A binder at this site on ribosomal protein bL21 of Campylobacter jejuni faced a mixed chemical problem. The surface, mostly β-strand, set greasy valines among acidic and basic side chains, so covering the nonpolar patches also meant accommodating the charges beside them.

Target sequence: MYAIIKHSGKQYKVSVGDELKLDHFEAESKASIEVSEVLAINDKELKVGAPFVAGAKVVLEVINHGKDKKVVIYKKRRRKDSKLKRGFRRQFTRVVVKDIKA

The starting binder was a nanobody with this sequence: QVQLQESGGGLVQAGGSLRLSCAASGSIGYVIYEGWYRQAPGKQRELLASITSLGTTDYADSVKDRFTISRDNAKNTVYLQINSLKPEDTAVYYCNSRQLDEDRELENYWGQGTQVTVSS

This is the structural model for those sequences.
Amino acid sequence: MYAIIKHSGKQYKVSVGDELKLDHFEAESKASIEVSEVLAINDKELKVGAPFVAGAKVVLEVINHGKDKKVVIYKKRRRKDSKLKRGFRRQFTRVVVKDIKA
Amino acid sequence: QVQLQESGGGLVQAGGSLRLSCAASGSIGYVIYEGWYRQAPGKQRELLASITSLGTTDYADSVKDRFTISRDNAKNTVYLQINSLKPEDTAVYYCNSRQLDEDRELENYWGQGTQVTVSS
Repeated sequence: MYAIIKHSGKQYKVSVGDELKLDHFEAESKASIEVSEVLAINDKELKVGAPFVAGAKVVLEVINHGKDKKVVIYKKRRRKDSKLKRGFRRQFTRVVVKDIKA
Repeated sequence: QVQLQESGGGLVQAGGSLRLSCAASGSIGYVIYEGWYRQAPGKQRELLASITSLGTTDYADSVKDRFTISRDNAKNTVYLQINSLKPEDTAVYYCNSRQLDEDRELENYWGQGTQVTVSS
């Protein structure tokens, strides 16, 4: 089973036990977060919301917060952003998918 | 580290039942998810049943009326009751556990598998 959720304008394909890096949001470690913006659920057949699957939710637990690693590793493989001041390191919230309820 | 050990497999006649167990040992963390999978020769491993830390269960359609997953947290053991067995249920059955360790890193553990053989 998996769900497609929307969070902060982005979509994520999630299954229970997955770790995600979401755009940063204010929450304490170990906090439970319910996402009701569930675009689709696929357990036997695909259920697609209009726009959201009614009654569905995904339960997340906050692991911690952080920023993307400095571009030192990124520089070896990809072009570097030339301006550090413009969000060179993006903030994220690490979460684990605890439950998917349809 | 966590070790998973499946047991309860064997040879059974069609229509019979078995109870599979998956005992966890070692430095067990916070269990997020436990699942039972199977793999027949020449086929891909398939998810049969799962149970979350919140107690939500989910089943593949092929088994949903015949199989029941349950957990005994005191024994760190997850069970799969498999009823009304058919020859097509013949496979190696595996348990899976996804846990946060004491450093809150997500770990994914698999057992070695237990053979279930259903004779016609």

All structures and effects on binding described here came from computer prediction, not from experiment. Residues are numbered sequentially along each chain, without an antibody numbering scheme. Each round made changes to the parent sequence, the best binder up to that point.

## Round 1: Tyr33 and Arg104

Tyr33 to Arg, in CDR1, was paired with Arg104 to Ser, in CDR3. The tyrosine had packed on target Val16, while the arginine had touched target Lys30, formed a salt bridge with Glu61 and hydrogen-bonded to the Val62 backbone. For this variant, we expected far weaker binding than the parent's. No reliable pose emerged, perhaps because two separate footholds were disturbed at once.

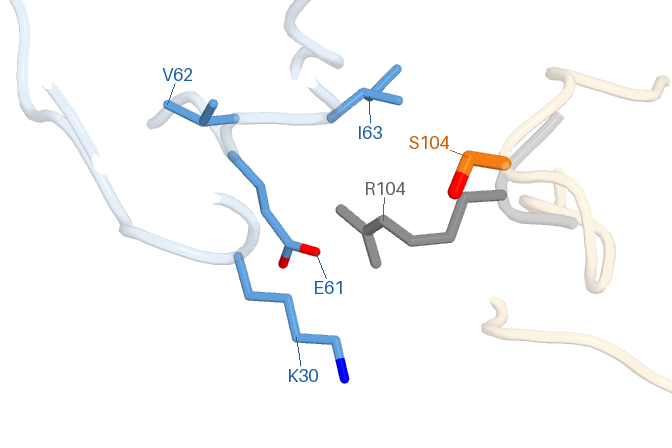
Arg104 to Ser is overlaid on the earlier pose near target Lys30, Glu61 and Val62, with the old side chain gray, the new one orange and target residues blue. Only one of the repeated predictions is pictured each time, with dashes for its possible hydrogen bonds; the description keeps to bonds found in a majority of the models.

## Round 2: Tyr33 and Leu54

Tyr33 to Ala removed the ring beside target Val16, and Leu54 to Glu replaced a CDR2 side chain lying against target Val59, Lys98 and Asp99. Predicted association was strongly disfavored relative to the parent, and the binder's position became uncertain. Alanine probably covered less surface, and glutamate may have been repelled by target Asp99.

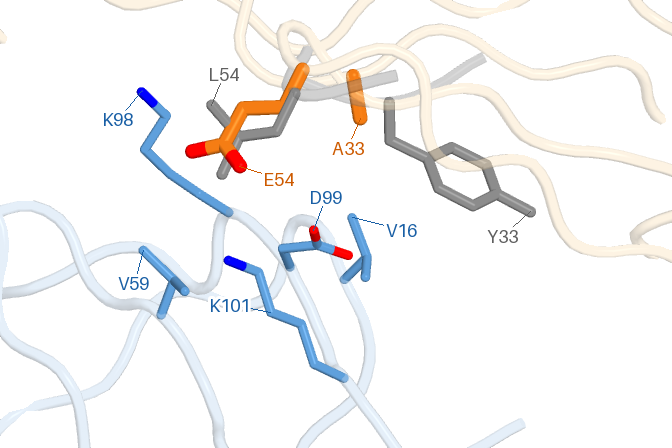
Tyr33 to Ala and Leu54 to Glu are shown with target Val16, Val59, Lys98 and Asp99.

## Round 3: Tyr33 and Arg104

Tyr33 to Asn and Arg104 to Leu altered the contacts with target Val16 and with the patch around target Glu61. Computationally, this binder compared very unfavorably with the parent and could not be placed with confidence. Asparagine is short and polar, and leucine cannot form a salt bridge, so either might have contributed.

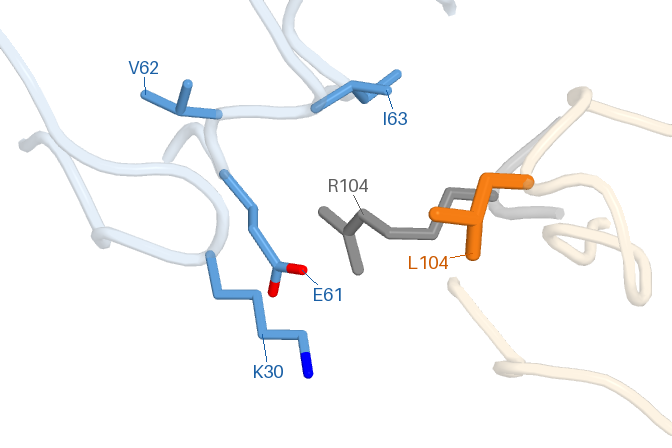
Arg104 to Leu is overlaid on the earlier pose beside target Lys30, Glu61 and Val62.

## Round 4: Tyr33 and Leu106

Tyr33 to Phe, beside target Val16, came with Leu106 to Ile, where CDR3 had rested on target Glu19 and Val96. Predicted affinity fell sharply below the parent's, and no dependable pose remained. The known contacts did not explain so large a response to losing a hydroxyl and moving a branch point.

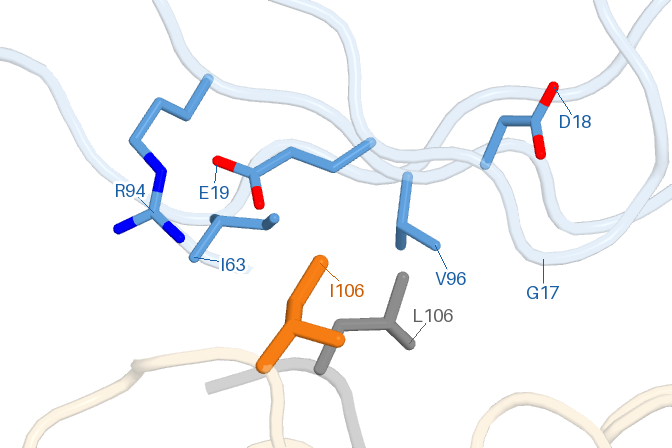
Leu106 to Ile is shown near target Glu19, Arg94 and Val96.

## Round 5: Tyr33 and Arg98

Tyr33 to Ala, at the target Val16 contact, accompanied Arg98 to Tyr in CDR3. That arginine had hydrogen-bonded to the backbone of target Val16 and packed on Gly17. There was reason to expect much weaker binding than the parent's. The complex was poorly defined, plausibly because both changes disturbed the same small patch.

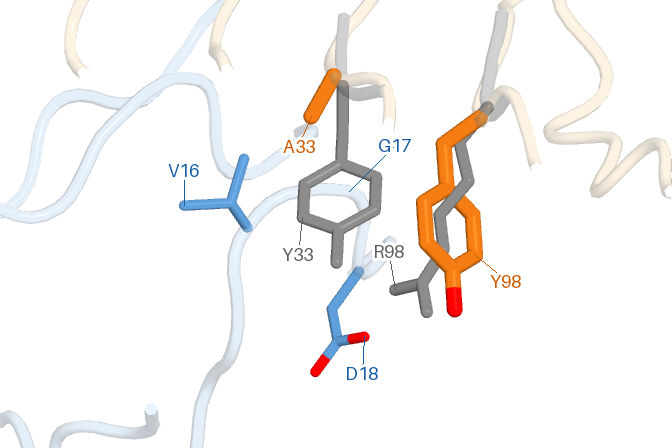
Arg98 to Tyr and Tyr33 to Ala are overlaid on the earlier pose at target Val16, Gly17 and Asp18.

## Round 6: Leu54 and Arg104

Leu54 to Phe enlarged the side chain against target Val59, Lys98 and Asp99, and Arg104 to Gly removed the one paired with target Glu61. We expected binding to be far weaker than the parent's. No trustworthy pose was found. Glycine may have loosened CDR3 besides giving up the salt bridge, though the ring's share of the loss was unknown.

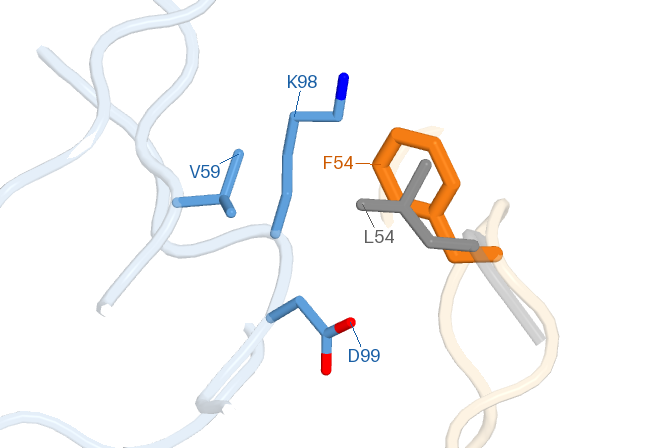
Leu54 to Phe is shown with target Val59, Lys98 and Asp99.

## Round 7: Thr56 and Arg98

Thr56 to Lys changed a CDR2 residue that had hydrogen-bonded to target Asp99, and Arg98 to Leu changed the hydrogen-bond donor to target Val16. Modelled association was heavily disfavored relative to the parent, with no clear docking position. Leucine's side chain cannot donate that bond, and lysine may have been too long to exploit the nearby aspartate.

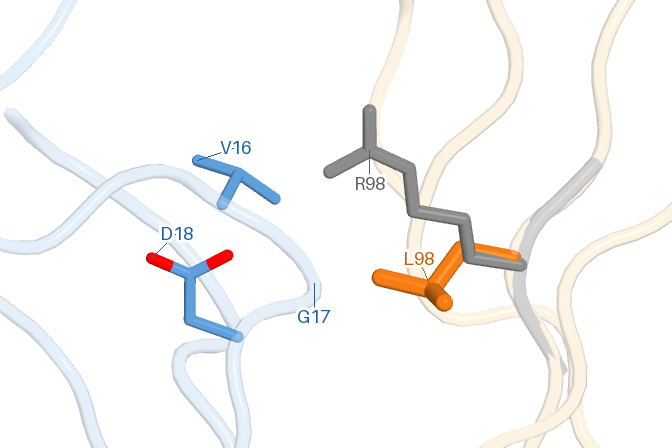
Arg98 to Leu is overlaid on the earlier pose beside target Val16, Gly17 and Asp18.

## Round 8: Thr52 and Leu54

Thr52 to Asn and Leu54 to Phe both lay in CDR2. The threonine had touched target Val16 and Asp99, and the leucine target Val59, Lys98 and Asp99. Computationally, the variant bound comparably to the parent, which was retained.

Asn52 hydrogen-bonded to target Asp99 and the Lys98 backbone, and binder Arg98 gained a salt bridge with target Asp18. However, Phe54 lacked the contact with target Val59, and binder Thr56 let go of target Asp99. The gains and losses seemed to cancel.

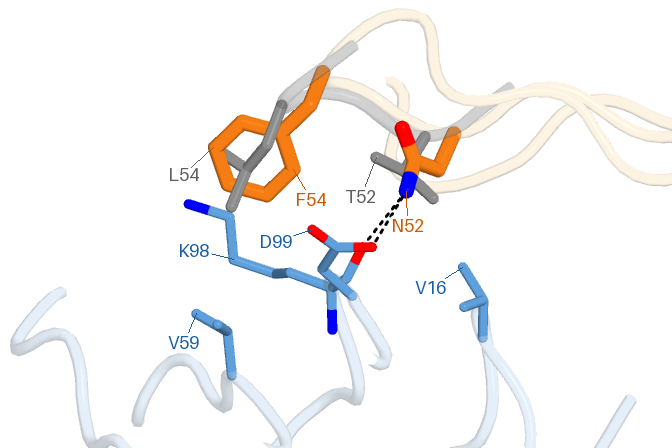
Thr52 to Asn and Leu54 to Phe are shown with target Val16, Val59, Lys98 and Asp99.

## Round 9: Glu105 and Leu106

Glu105 to Leu replaced a CDR3 acid that had paired with target Arg94 while sitting near the like-charged Glu19. Leu106 to Trp enlarged its neighbor on target Glu19 and Val96. Computed affinity dropped far below the parent's, and the pose was unresolved. Crowding by tryptophan and the lost charge pair were both possible causes.

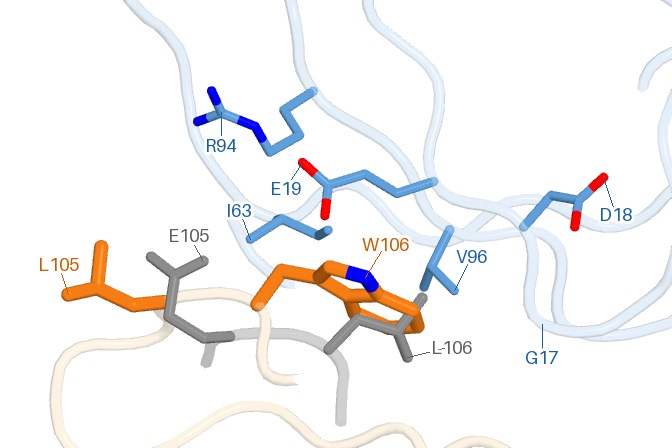
Glu105 to Leu and Leu106 to Trp are shown near target Glu19, Arg94 and Val96.

## Round 10: Tyr30 and Thr52

Tyr30 to Lys changed a CDR1 residue that had only grazed target Glu61 and Lys98, while Thr52 to Trp added bulk against target Val16 and Asp99. The pair was predicted to make binding much weaker than the parent's. No convincing arrangement appeared. Tryptophan may not have fitted, and the new lysine may have been repelled by target Lys98.

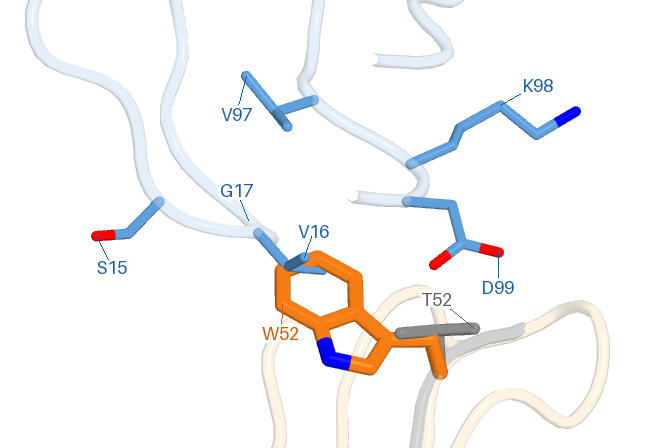
Thr52 to Trp is overlaid on the earlier pose among target Val16, Lys98 and Asp99.

## Round 11: Leu54 and Arg98

Leu54 to Asn and Arg98 to Asn replaced side chains that had reached target Val59, Lys98 and Asp99, and target Val16 and Gly17, respectively. Expected binding was far weaker than the parent's, without a reliable pose. Asparagine probably offered too little nonpolar surface at the first position, too little reach at the second, or both.

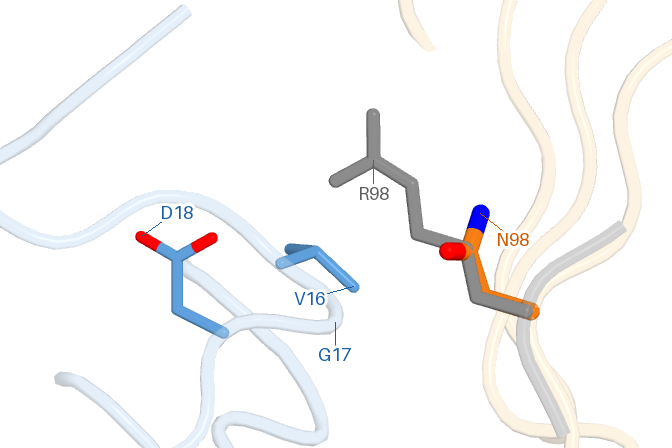
Arg98 to Asn is overlaid on the earlier pose near target Val16, Gly17 and Asp18.

## Round 12: Tyr30 and Arg104

Tyr30 to Glu put an acid where the ring had brushed target Glu61 and Lys98. Arg104 to Ser shortened the side chain that had engaged target Lys30, Glu61 and Val62. Predicted association was favored over the parent's, and this variant became the parent sequence.

Binder Glu30 formed salt bridges with target Lys30 and Lys98, which plausibly outweighed its closeness to target Glu61. Ser104 made a backbone hydrogen bond to target Arg94, though binder Glu105 lost its salt bridge there. Farther away, binder Asp58 and Tyr59 engaged target Lys44.

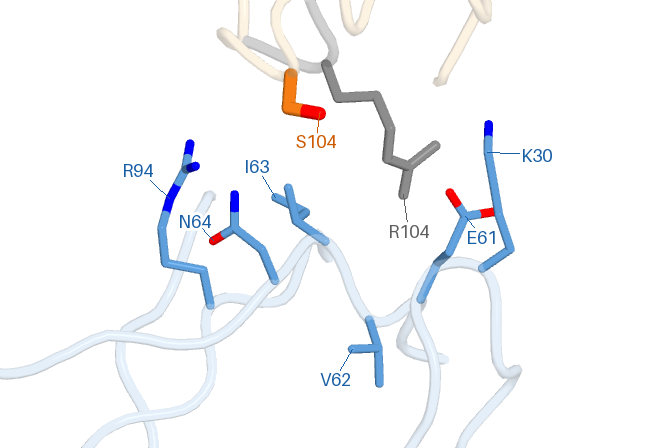
Arg104 to Ser is shown with target Lys30, Glu61, Val62 and Arg94.

## Round 13: Asp58 and Asp103

Asp58 to Lys reversed a CDR2 charge that had paired with target Lys44 but sat close to target Asp43. Asp103 to Tyr changed a CDR3 residue with no steady contact. Computationally, this binder compared favorably with the parent, and both changes were carried forward.

Lys58 packed on target Met1 and formed a salt bridge with Asp43, while Tyr103 made no lasting contact. Turning repulsion into attraction was the likelier explanation, although binder Tyr59 lost its hydrogen bond and the changes were not tested separately.

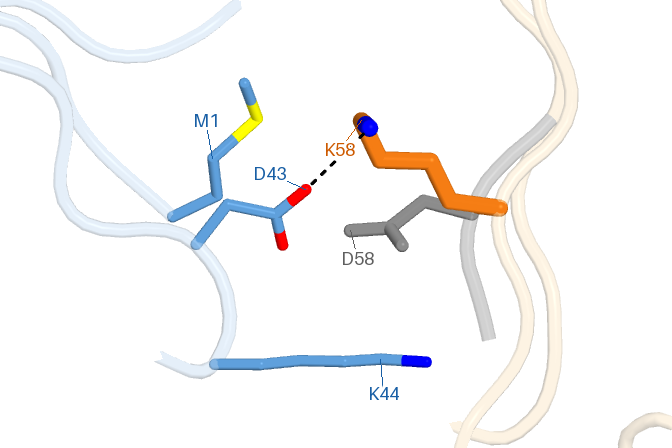
Asp58 to Lys is shown with target Met1, Asp43 and Lys44.

## Round 14: Glu102 and Ser104

Glu102 to Asp shortened a CDR3 residue without a steady partner, and Ser104 to Arg restored the original residue where serine had made a backbone hydrogen bond to target Arg94. Predicted affinity held steady, and the parent stayed.

Arg104 regained target Lys30, Glu61 and Val62, and binder Glu105 paired with target Arg94 again, but binder Glu30 lost its bridge to target Lys30. Asp102 found no stable partner. This apparent trade suggested that Glu30, more than Ser104, had driven the gain in round 12.

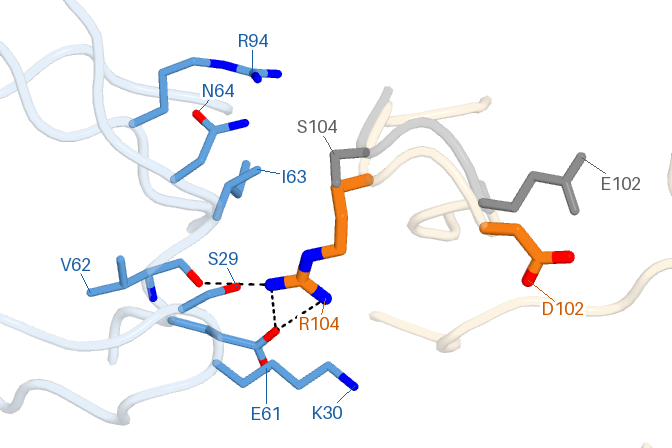
Ser104 to Arg and Glu102 to Asp are shown with target Lys30, Glu61, Val62 and Arg94.

## Round 15: Thr52 and Leu54

Thr52 to Ala changed a residue that touched target Val16 and by now hydrogen-bonded to Asp99. Leu54 to Phe changed the contact with target Val59 and Asp99. There was reason to expect far weaker binding than the parent's, and the placement was uncertain. Phe54 had been tolerated alongside Asn52, so suspicion fell on alanine's inability to bond to the aspartate, although the parent had also changed since then.

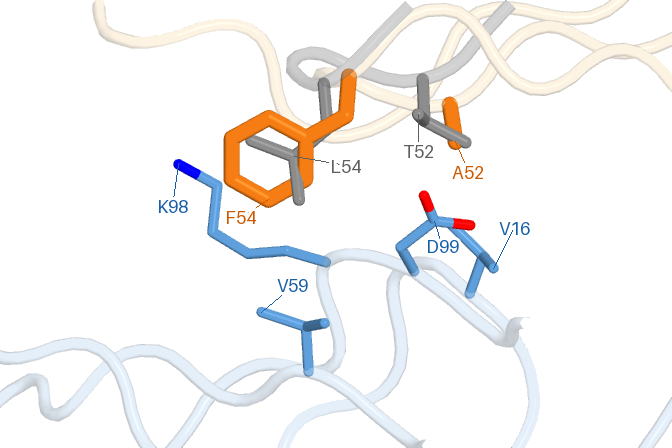
Thr52 to Ala and Leu54 to Phe are shown near target Val16, Val59 and Asp99.

## Round 16: Tyr33 and Asp101

Tyr33 to Arg, at the target Val16 contact, was combined with Asp101 to Ser at a CDR3 position lacking steady contacts. We expected binding to be much stronger than the parent's, and the variant became the new parent sequence.

Arg33 still packed on target Val16 and Ser101 gained no steady contact, so the contacts did not explain the gain. Both changes made the binder more positive, which may have suited nearby target acids. Arg33 and Ser104 had fared badly together in round 1, so their effect evidently depended on the rest of the sequence.

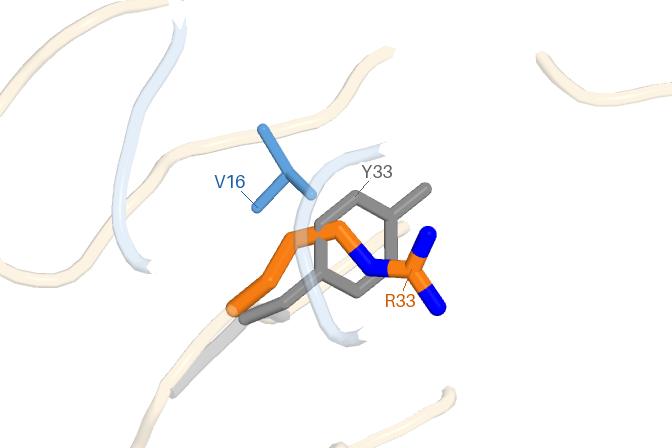
Tyr33 to Arg is shown beside target Val16.

## Round 17: Leu54 and Leu100

Leu54 to Lys altered the contact with target Val59 and Asp99, and Leu100 to Ile altered a CDR3 residue packed on target Ile63. Modelled association was strongly disfavored relative to the parent. Lys54 touched target Asp99 without forming a salt bridge and lost Val59, while Ile100 only skimmed target Glu61, Ile63 and Val96. Loosening two nonpolar contacts was the probable cost.

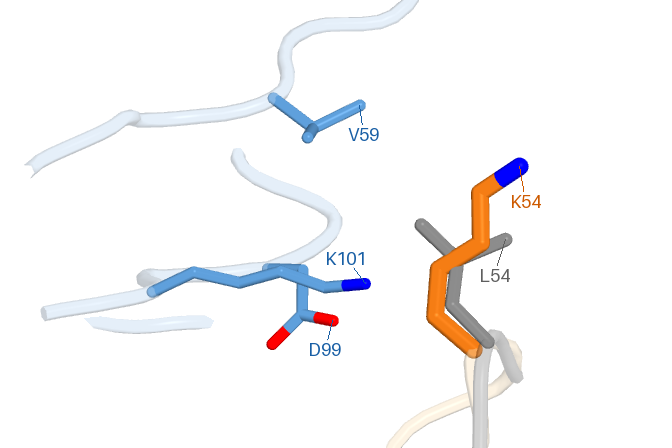
Leu54 to Lys is shown with target Val59, Asp99 and Lys101.

## Round 18: Leu54 and Ser104

Leu54 to Arg placed a charge at the contact with target Val59 and Asp99, and Ser104 to Leu changed the residue bonded to target Arg94. Computationally, the variant bound far less favorably than the parent and had no settled pose. Arginine may have suited the valine poorly, while leucine brought a greasy group into polar surroundings.

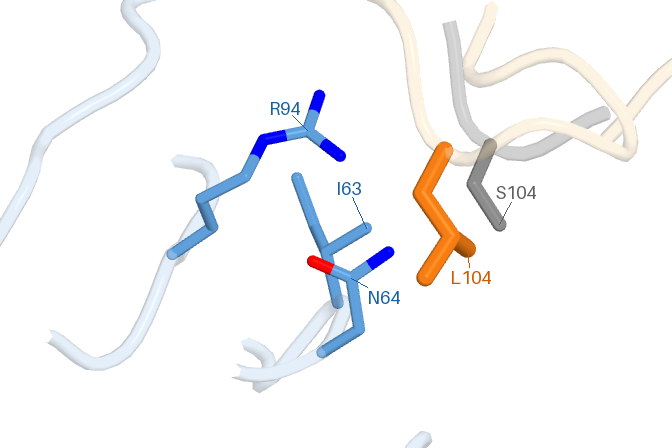
Ser104 to Leu is overlaid on the earlier pose near target Ile63, Asn64 and Arg94.

## Round 19: Ser53 and Glu105

Ser53 to Thr, in CDR2, and Glu105 to Phe changed residues that only lightly touched target Lys98 and Arg94, respectively. Predicted affinity fell steeply from the parent's, with no dependable pose. Such faint contacts did not account for the loss, though altered loop shapes might have.

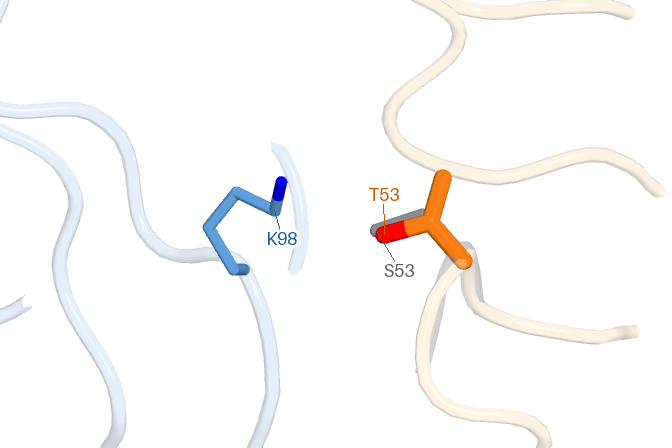
Ser53 to Thr is shown beside target Lys98.

## The resulting binder

The best design was the one from round 16: QVQLQESGGGLVQAGGSLRLSCAASGSIGEVIREGWYRQAPGKQRELLASITSLGTTKYADSVKDRFTISRDNAKNTVYLQINSLKPEDTAVYYCNSRQLSEYSELENYWGQGTQVTVSS

It carried Tyr30 to Glu, Tyr33 to Arg, Asp58 to Lys, Asp101 to Ser, Asp103 to Tyr and Arg104 to Ser. It was predicted to bind far better than the starting nanobody, through a confidently modelled interface.

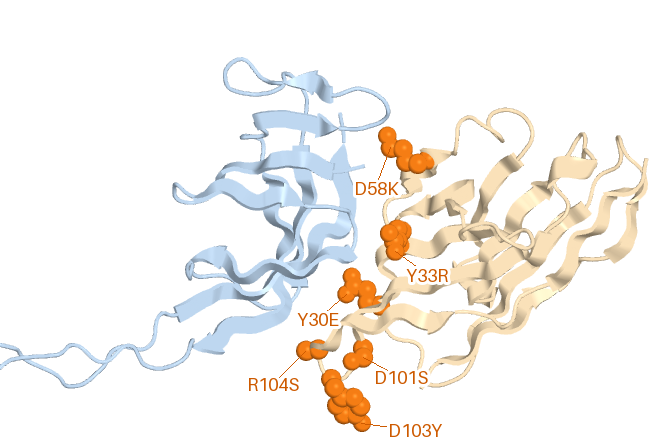
The whole final complex is shown with the target pale blue, the binder pale orange and the side chains that differ from the start as orange spheres.

Because changes came in pairs, the preferences at single positions remained inferences. The predictions favored charges matched to their neighbors: binder Glu30 between target Lys30 and Lys98, binder Lys58 at target Asp43, and framework Asp61 at target Lys44. They also favored compact hydrogen-bonding residues at binder positions 52 and 56, facing target Asp99, and long side chains at Arg33 and Arg98, against target Val16 and Gly17. Binder position 104 accepted serine or arginine.

The nonpolar contacts came from binder Leu54 on target Val59, Leu100 on target Ile63, and Ile32 and Leu106 on target Val96. The predictions favored keeping these aliphatic side chains, since even variants with leucine swapped for isoleucine fared poorly. They argued against a charge at binder position 54, alanine or tryptophan at 52, short side chains at 33, nonpolar ones at 104 or 105, and replacing Arg98.